# Minibinder design against an Actinomycetes NAD(P)-binding domain-containing protein

The binder covers a leucine-rich helical surface, bordered by arginines and neighboring loops, on an NAD(P)-binding domain-containing protein from Actinomycetes.

Target sequence: MRIVVLGANGGVGRQAVRAAAERGHQVVAAARATDPGAADDGVDRRAVDVRDADAVHAALAGVDAVLWCVGVTRTSGPGVGSAALPHVVAAARSHGVTRLVSVSGAGVDLPGDRKGLGARLVSALTHRLAGALVGDKEAEHRILAASDLVWTEVRPPRLTDGGATGRWRLGDDAPGLTASPVTRGDVAEAMLDLAADPGQWVRASPFISTVRG

Starting binder sequence: MKDEEAKEVLKEAAEELGMDFITEEDYDDIVDVVKEFDVDYSDPEIVKAILKVFYDVYEFRNQ

Folding the sequences together gives this model.
Amino acid sequence: MRIVVLGANGGVGRQAVRAAAERGHQVVAAARATDPGAADDGVDRRAVDVRDADAVHAALAGVDAVLWCVGVTRTSGPGVGSAALPHVVAAARSHGVTRLVSVSGAGVDLPGDRKGLGARLVSALTHRLAGALVGDKEAEHRILAASDLVWTEVRPPRLTDGGATGRWRLGDDAPGLTASPVTRGDVAEAMLDLAADPGQWVRASPFISTVRG
Amino acid sequence: MKDEEAKEVLKEAAEELGMDFITEEDYDDIVDVVKEFDVDYSDPEIVKAILKVFYDVYEFRNQ
């Protein structure tokens, strides 16, 4: 497949680019700045400011799926993802692209969520301490829900750096307060599995969790 | 008062975890949220989990 990764320099984004390339996909790695020191791995690295609708439109040309790895950072500020995601929706419609997989967080509350006490405490802490991030991801959800895309929105708990372990699952159950973290590599693996199988979690926002023995 | 005792437990656990960046205001914010959930402060796994959630948010804000 030809896959565009938006937010390719972020923690999950970098893992998604690597995982997609390892699977033999044609990869467009889109981020605000390119990494000129990157290994020669056949990845098409492009400087794309997602706030620029024309740049987003050009980046989606000929792609089969979009991985949305854009998050709030100190340098990008709050609201960038929710302001930019409409450009992606419009570009996807223009190019006939329907598959989008995004990353949100388990601390984001969505209609119909079933959260136990521990998960609700995680949400409350996240809202108090990172309300702008949560608000932005809630707005992204509303944009996706209003679109015609075949989207899936992955919601991880605490993330750690690390490659794919293969010990993860997607589900409706929110991880509790003491849940094990999920590696960024496993989130990327989940996103690639979802991109390759558009019949999974159609227009849904599953939690991702570590499988324990 | 329970709030000051809760802050002491969190500070001791934070020191054990090597989290020396947490401000007094941060501890107040954590306690304000957590007290609505009737948390068992005698369970060190629960206390550490709360601090690990805070740490994840802290690292994100300070990238």

Helix 2 of the 63-residue binder lies along the target between L117 and R128, while helix 3 runs from target L177 past R158 to L133. All structures and binding outcomes here are computed predictions, untested by experiment. Each variant is made from the baseline, the best design so far, and compared with it.

## 1. F60W

Binder F60, near the end of helix 3, rests against target V72 and L133. Tryptophan here is predicted to strengthen binding and enters the baseline. W60 leaves V72, keeps L133 and reaches target T126, V134 and K137. Its larger ring probably covers this mostly nonpolar patch more fully.

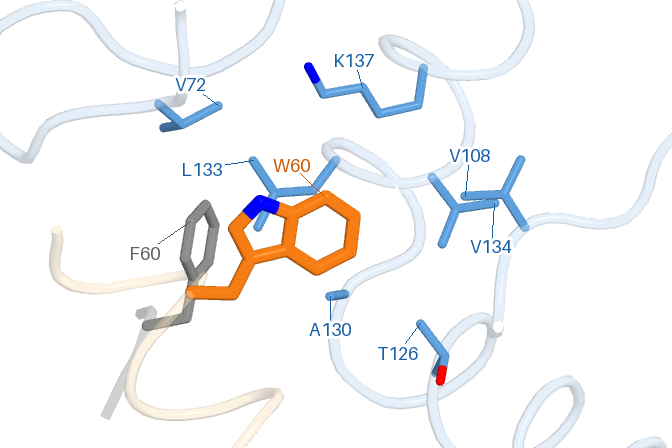
F60W, with the old side chain gray, the new one orange and target residues, including T126, L133, V134 and K137, blue. The close-ups each come from a single predicted structure, whose polar contacts are dashed; some don't hold up in repeat predictions, and the text doesn't count them.

## 2. V53I+W60I+R61F

Binder V53 touches target V122 and L125, W60 covers the L133 patch, and R61 hydrogen-bonds to the backbone of target L129. The calculation disfavors this variant, so the baseline stands. I53 keeps the same partners, but I60 reaches only V72 and L133, and F61 lacks the hydrogen bond. Either loss could be responsible.

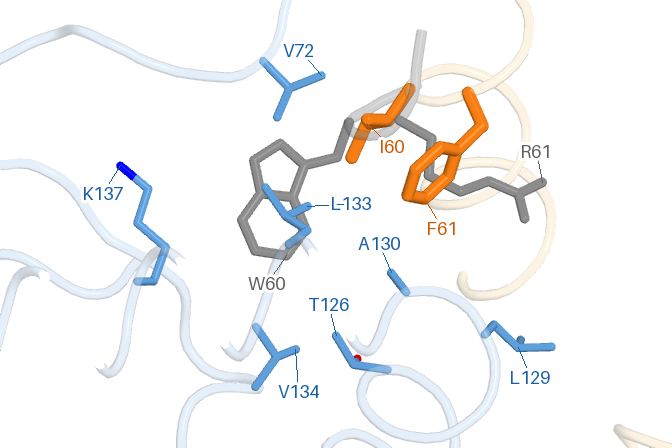
W60I and R61F beside target V72, L129, L133 and K137.

## 3. A49S+D56W+W60Y

Along helix 3, binder A49 meets target L177 and T178, D56 meets R158, and W60 spans T126, L133, V134 and K137. Binding is predicted to weaken, and the changes are dropped. S49 keeps its neighbors and W56 adds target L159, but Y60 retains only L133. The smaller ring is a plausible cause, though it is not tested alone.

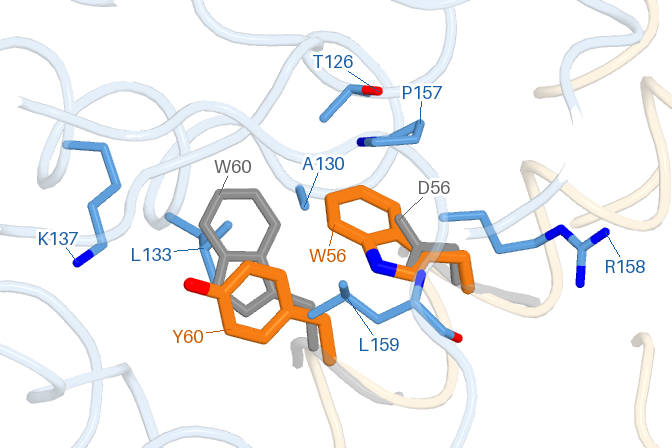
W60Y and D56W with target L133, K137, R158 and L159.

## 4. A49K+I50V+D56G

These binder positions face target loops: A49 lies against L177 and T178, I50 against L177, and D56 against R158. The combination is disfavored by the calculation and set aside. K49 loses T178, while V50 and G56 only graze the target. Thinner packing may contribute, as may glycine's tendency to destabilize helices.

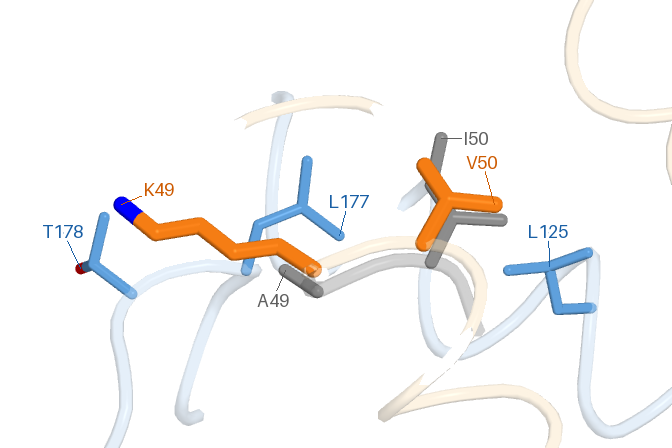
A49K and I50V near target L125, L177 and T178.

## 5. F37W+I46Y+Q63H

Binder F37 in helix 2 nestles among target L117, R120, L121 and A124. I46 touches target L177, and the terminal Q63 shares a backbone hydrogen bond with target R74. Predicted binding weakens sharply, leaving the baseline in place. W37 and Y46 keep the same partners, while H63 loses the bond. The bulkier rings may fit poorly, but the contacts do not single out a cause.

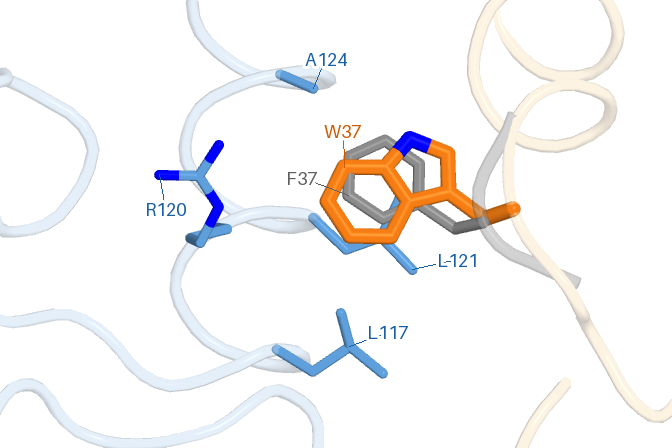
F37W among target L117, R120, L121 and A124.

## 6. Q63N

Binder Q63, with its backbone bond to target R74, now changes alone. The calculation is indifferent, and glutamine stays. N63 loses the bond and merely brushes target T73. The bond thus appears dispensable, which points suspicion in variant 5 toward F37W or I46Y.

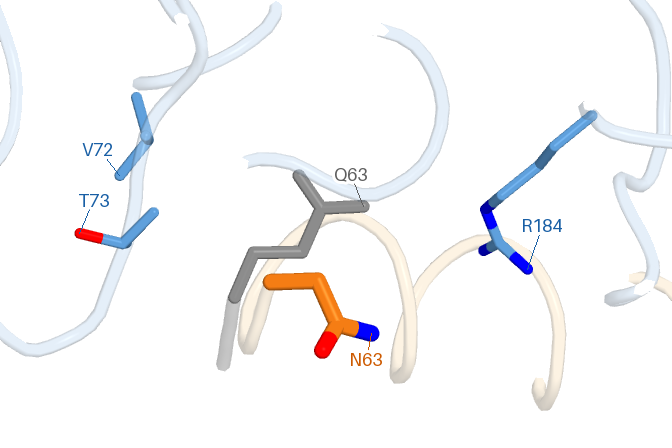
Q63N near target V72, T73 and R184.

## 7. E45M

Binder E45, early in helix 3, makes only glancing contact with target T178. Methionine leaves predicted binding about the same and is not adopted. M45 finds no lasting partner, suggesting that this position lies outside the useful interface.

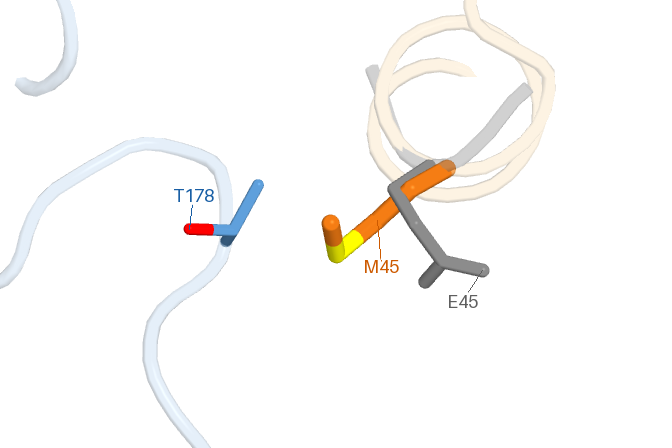
E45M beside target T178.

## 8. D56S

Binder D56 lies against R158 in a target loop. The calculation favors serine, which joins the baseline. S56 still touches R158, and no new contact explains the gain. A small polar group may simply fit better here, even though aspartate offers the complementary charge.

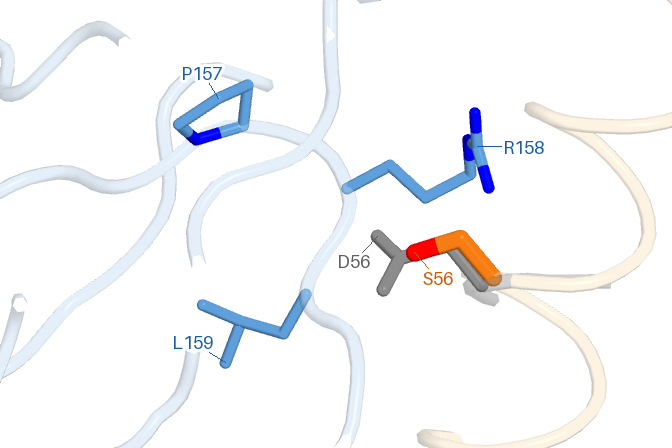
D56S with target P157, R158 and L159.

## 9. D29T

Binder D29 in helix 2 forms a salt bridge with target R128. Predicted binding is essentially unchanged with threonine, so aspartate remains. T29 touches target R128 and L129 without the bridge. Packing may compensate, or binder D32, which also pairs with R128, may suffice.

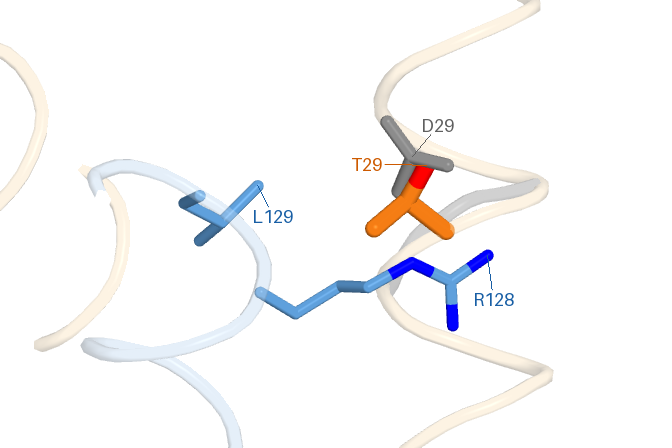
D29T beside target R128 and L129.

## 10. V53F

Binder V53, midway along helix 3, sits against target V122 and L125. Phenylalanine is predicted to weaken binding and is discarded. F53 adds target L177, but binder I46 loses that same leucine and binder V57 loses target T126. The ring probably crowds its neighbors off the surface.

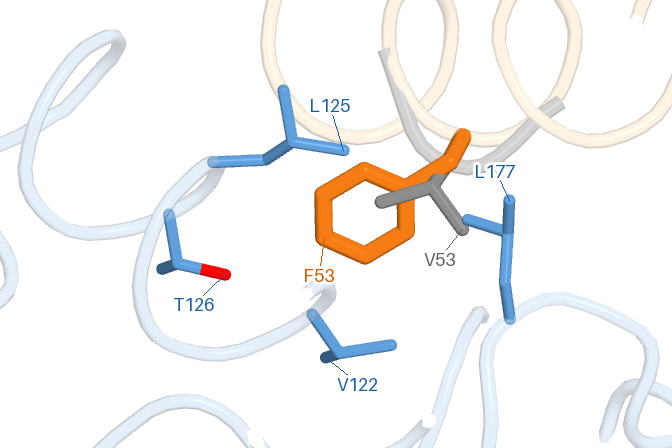
V53F among target V122, L125, T126 and L177.

## 11. E5K+A49S+V57I

Binder E5 in helix 1 has no consistent target partner, A49 touches target L177 and T178, and V57 touches T126 and L129. Together the changes are predicted to strengthen binding, and all are carried forward. K5 stays off the interface, S49 keeps its partners, and I57 adds target L125 as binder V53 gives it up. Isoleucine's longer nonpolar reach may help, but its contribution is not isolated.

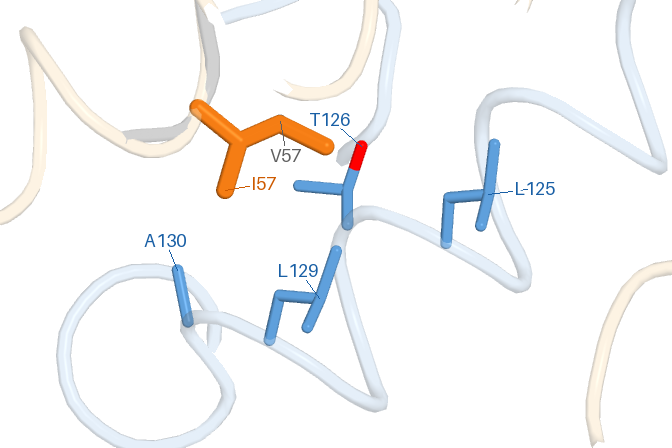
V57I against target L125, T126, L129 and A130.

## 12. I46T+F54Y+Y58W

In helix 3, binder I46 contacts target L177, F54 contacts L129, and Y58 has no regular partner. The calculation shows no clear preference, and the baseline holds. T46 only skims L177, Y54 keeps L129, and W58 remains unengaged. Close packing at position 46 seems optional, unless the changes offset one another.

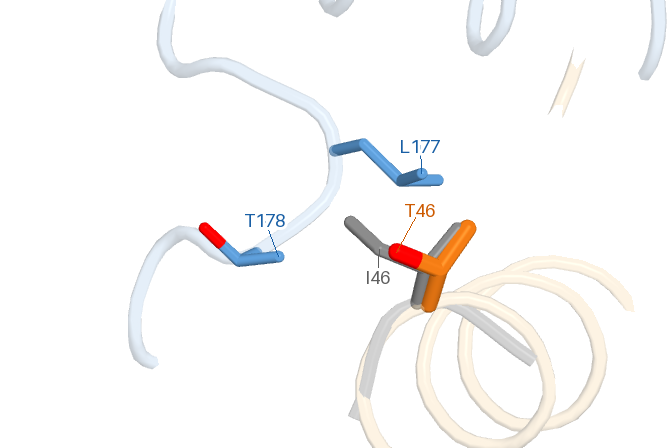
I46T near target L177 and T178.

## 13. D20N+D32E+S49A

Binder D20 lies in a loop off the interface, D32 forms a salt bridge with target R128, and S49 meets L177 and T178. Computed binding hardly moves, and none of the changes is kept. N20 stays unengaged, E32 touches R128 without the bridge, and A49 keeps the same neighbors. Tolerance of this reversal suggests that serine contributes little in variant 11.

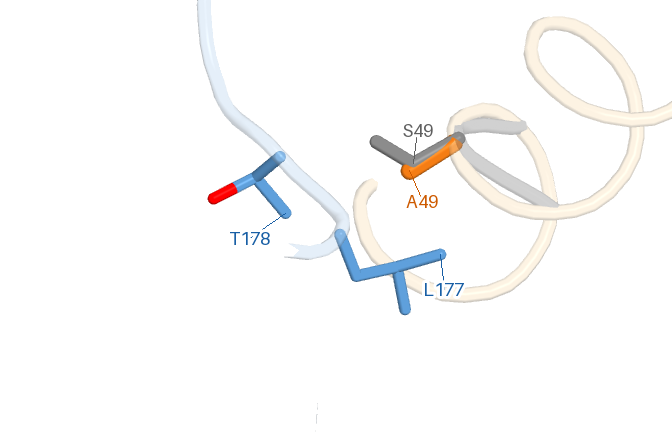
S49A beside target L177 and T178.

## 14. K52D

Binder K52 lies against target R158, placing positive charges close together. Reversing the charge is neutral in the calculation, so lysine stays. D52 forms a salt bridge with R158, but the cost of drawing charged groups away from water may cancel the benefit.

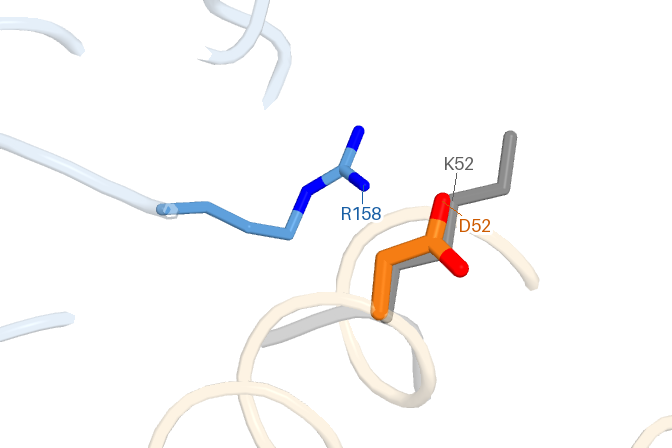
K52D beside target R158.

## 15. V33I+F37E+K52R

Binder V33 touches target A124, L125 and R128, F37 covers L117, R120, L121 and A124, and K52 adjoins R158. The calculation strongly disfavors this variant, and it is dropped. I33 and R52 preserve their contacts, whereas E37 retains only L121. Putting a charge in place of a ring on a largely hydrophobic patch is the likeliest cause, although the other changes may contribute.

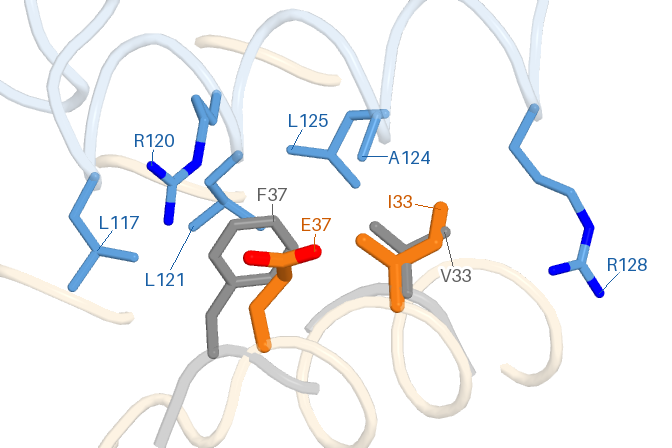
V33I and F37E with target L117, L121, A124, L125 and R128.

## 16. W60Y+R61W+N62Y

In the baseline, binder W60 contacts target A130, L133, V134 and K137, R61 bonds to the L129 backbone, and N62 makes a backbone hydrogen bond with R74. The variant is predicted to weaken binding and is not retained. Y60 again holds only L133, W61 trades its bond for contact with target V72, A132 and L133, and the bonds to R74 disappear. The new packing apparently cannot offset these losses.

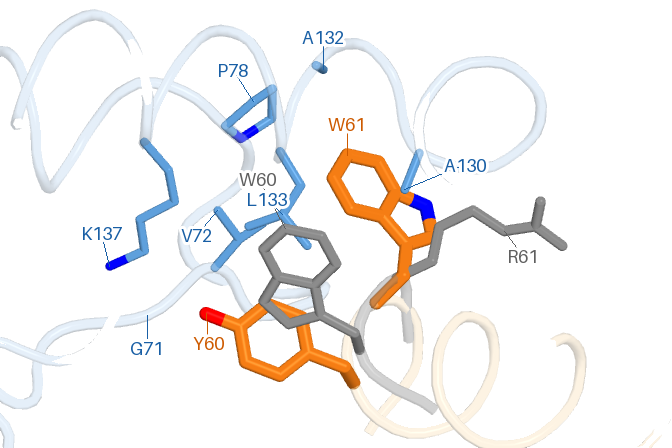
W60Y and R61W near target V72, A132, L133 and K137.

## The resulting design and the target's preferences

The best design overall carries E5K+A49S+D56S+V57I+F60W. It has a confidently modelled interface and is predicted to bind much more strongly than the starting binder.

Final binder sequence: MKDEKAKEVLKEAAEELGMDFITEEDYDDIVDVVKEFDVDYSDPEIVKSILKVFYSIYEWRNQ

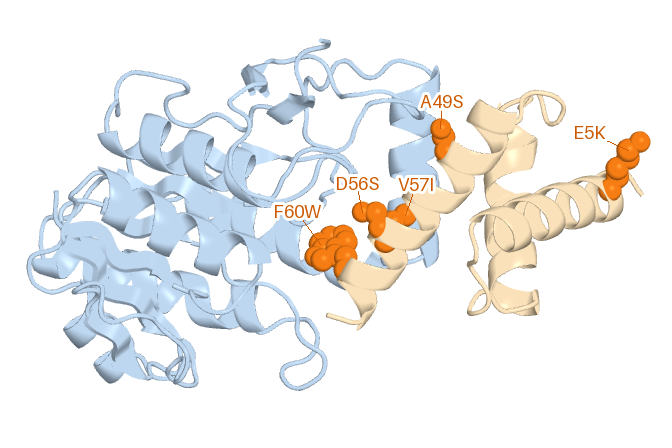
The final complex, with the target pale blue, the binder pale orange and side chains that differ from the start as orange spheres.

The predictions favor a nonpolar binder face with an aromatic residue toward each end: F37 by target L117 and L121, and W60 by target L133, V134 and K137. Tryptophan at binder position 60 helps on its own, and every variant replacing F37 or W60 is disfavored, though always with accompanying changes. Between them, the preferred design places the medium-sized branched side chains V53 and I57 against the target helix. Serine is favored over aspartate at binder position 56, beside target R158.

The calculations argue against a bulky ring at binder position 53. Less directly, they discourage charge at 37, glycine at 56 and loss of R61's hydrogen bond to the target backbone. Adding or removing a single salt bridge to target R128 or R158 makes little predicted difference, so side-chain fit appears to matter more on this surface than charge pairing.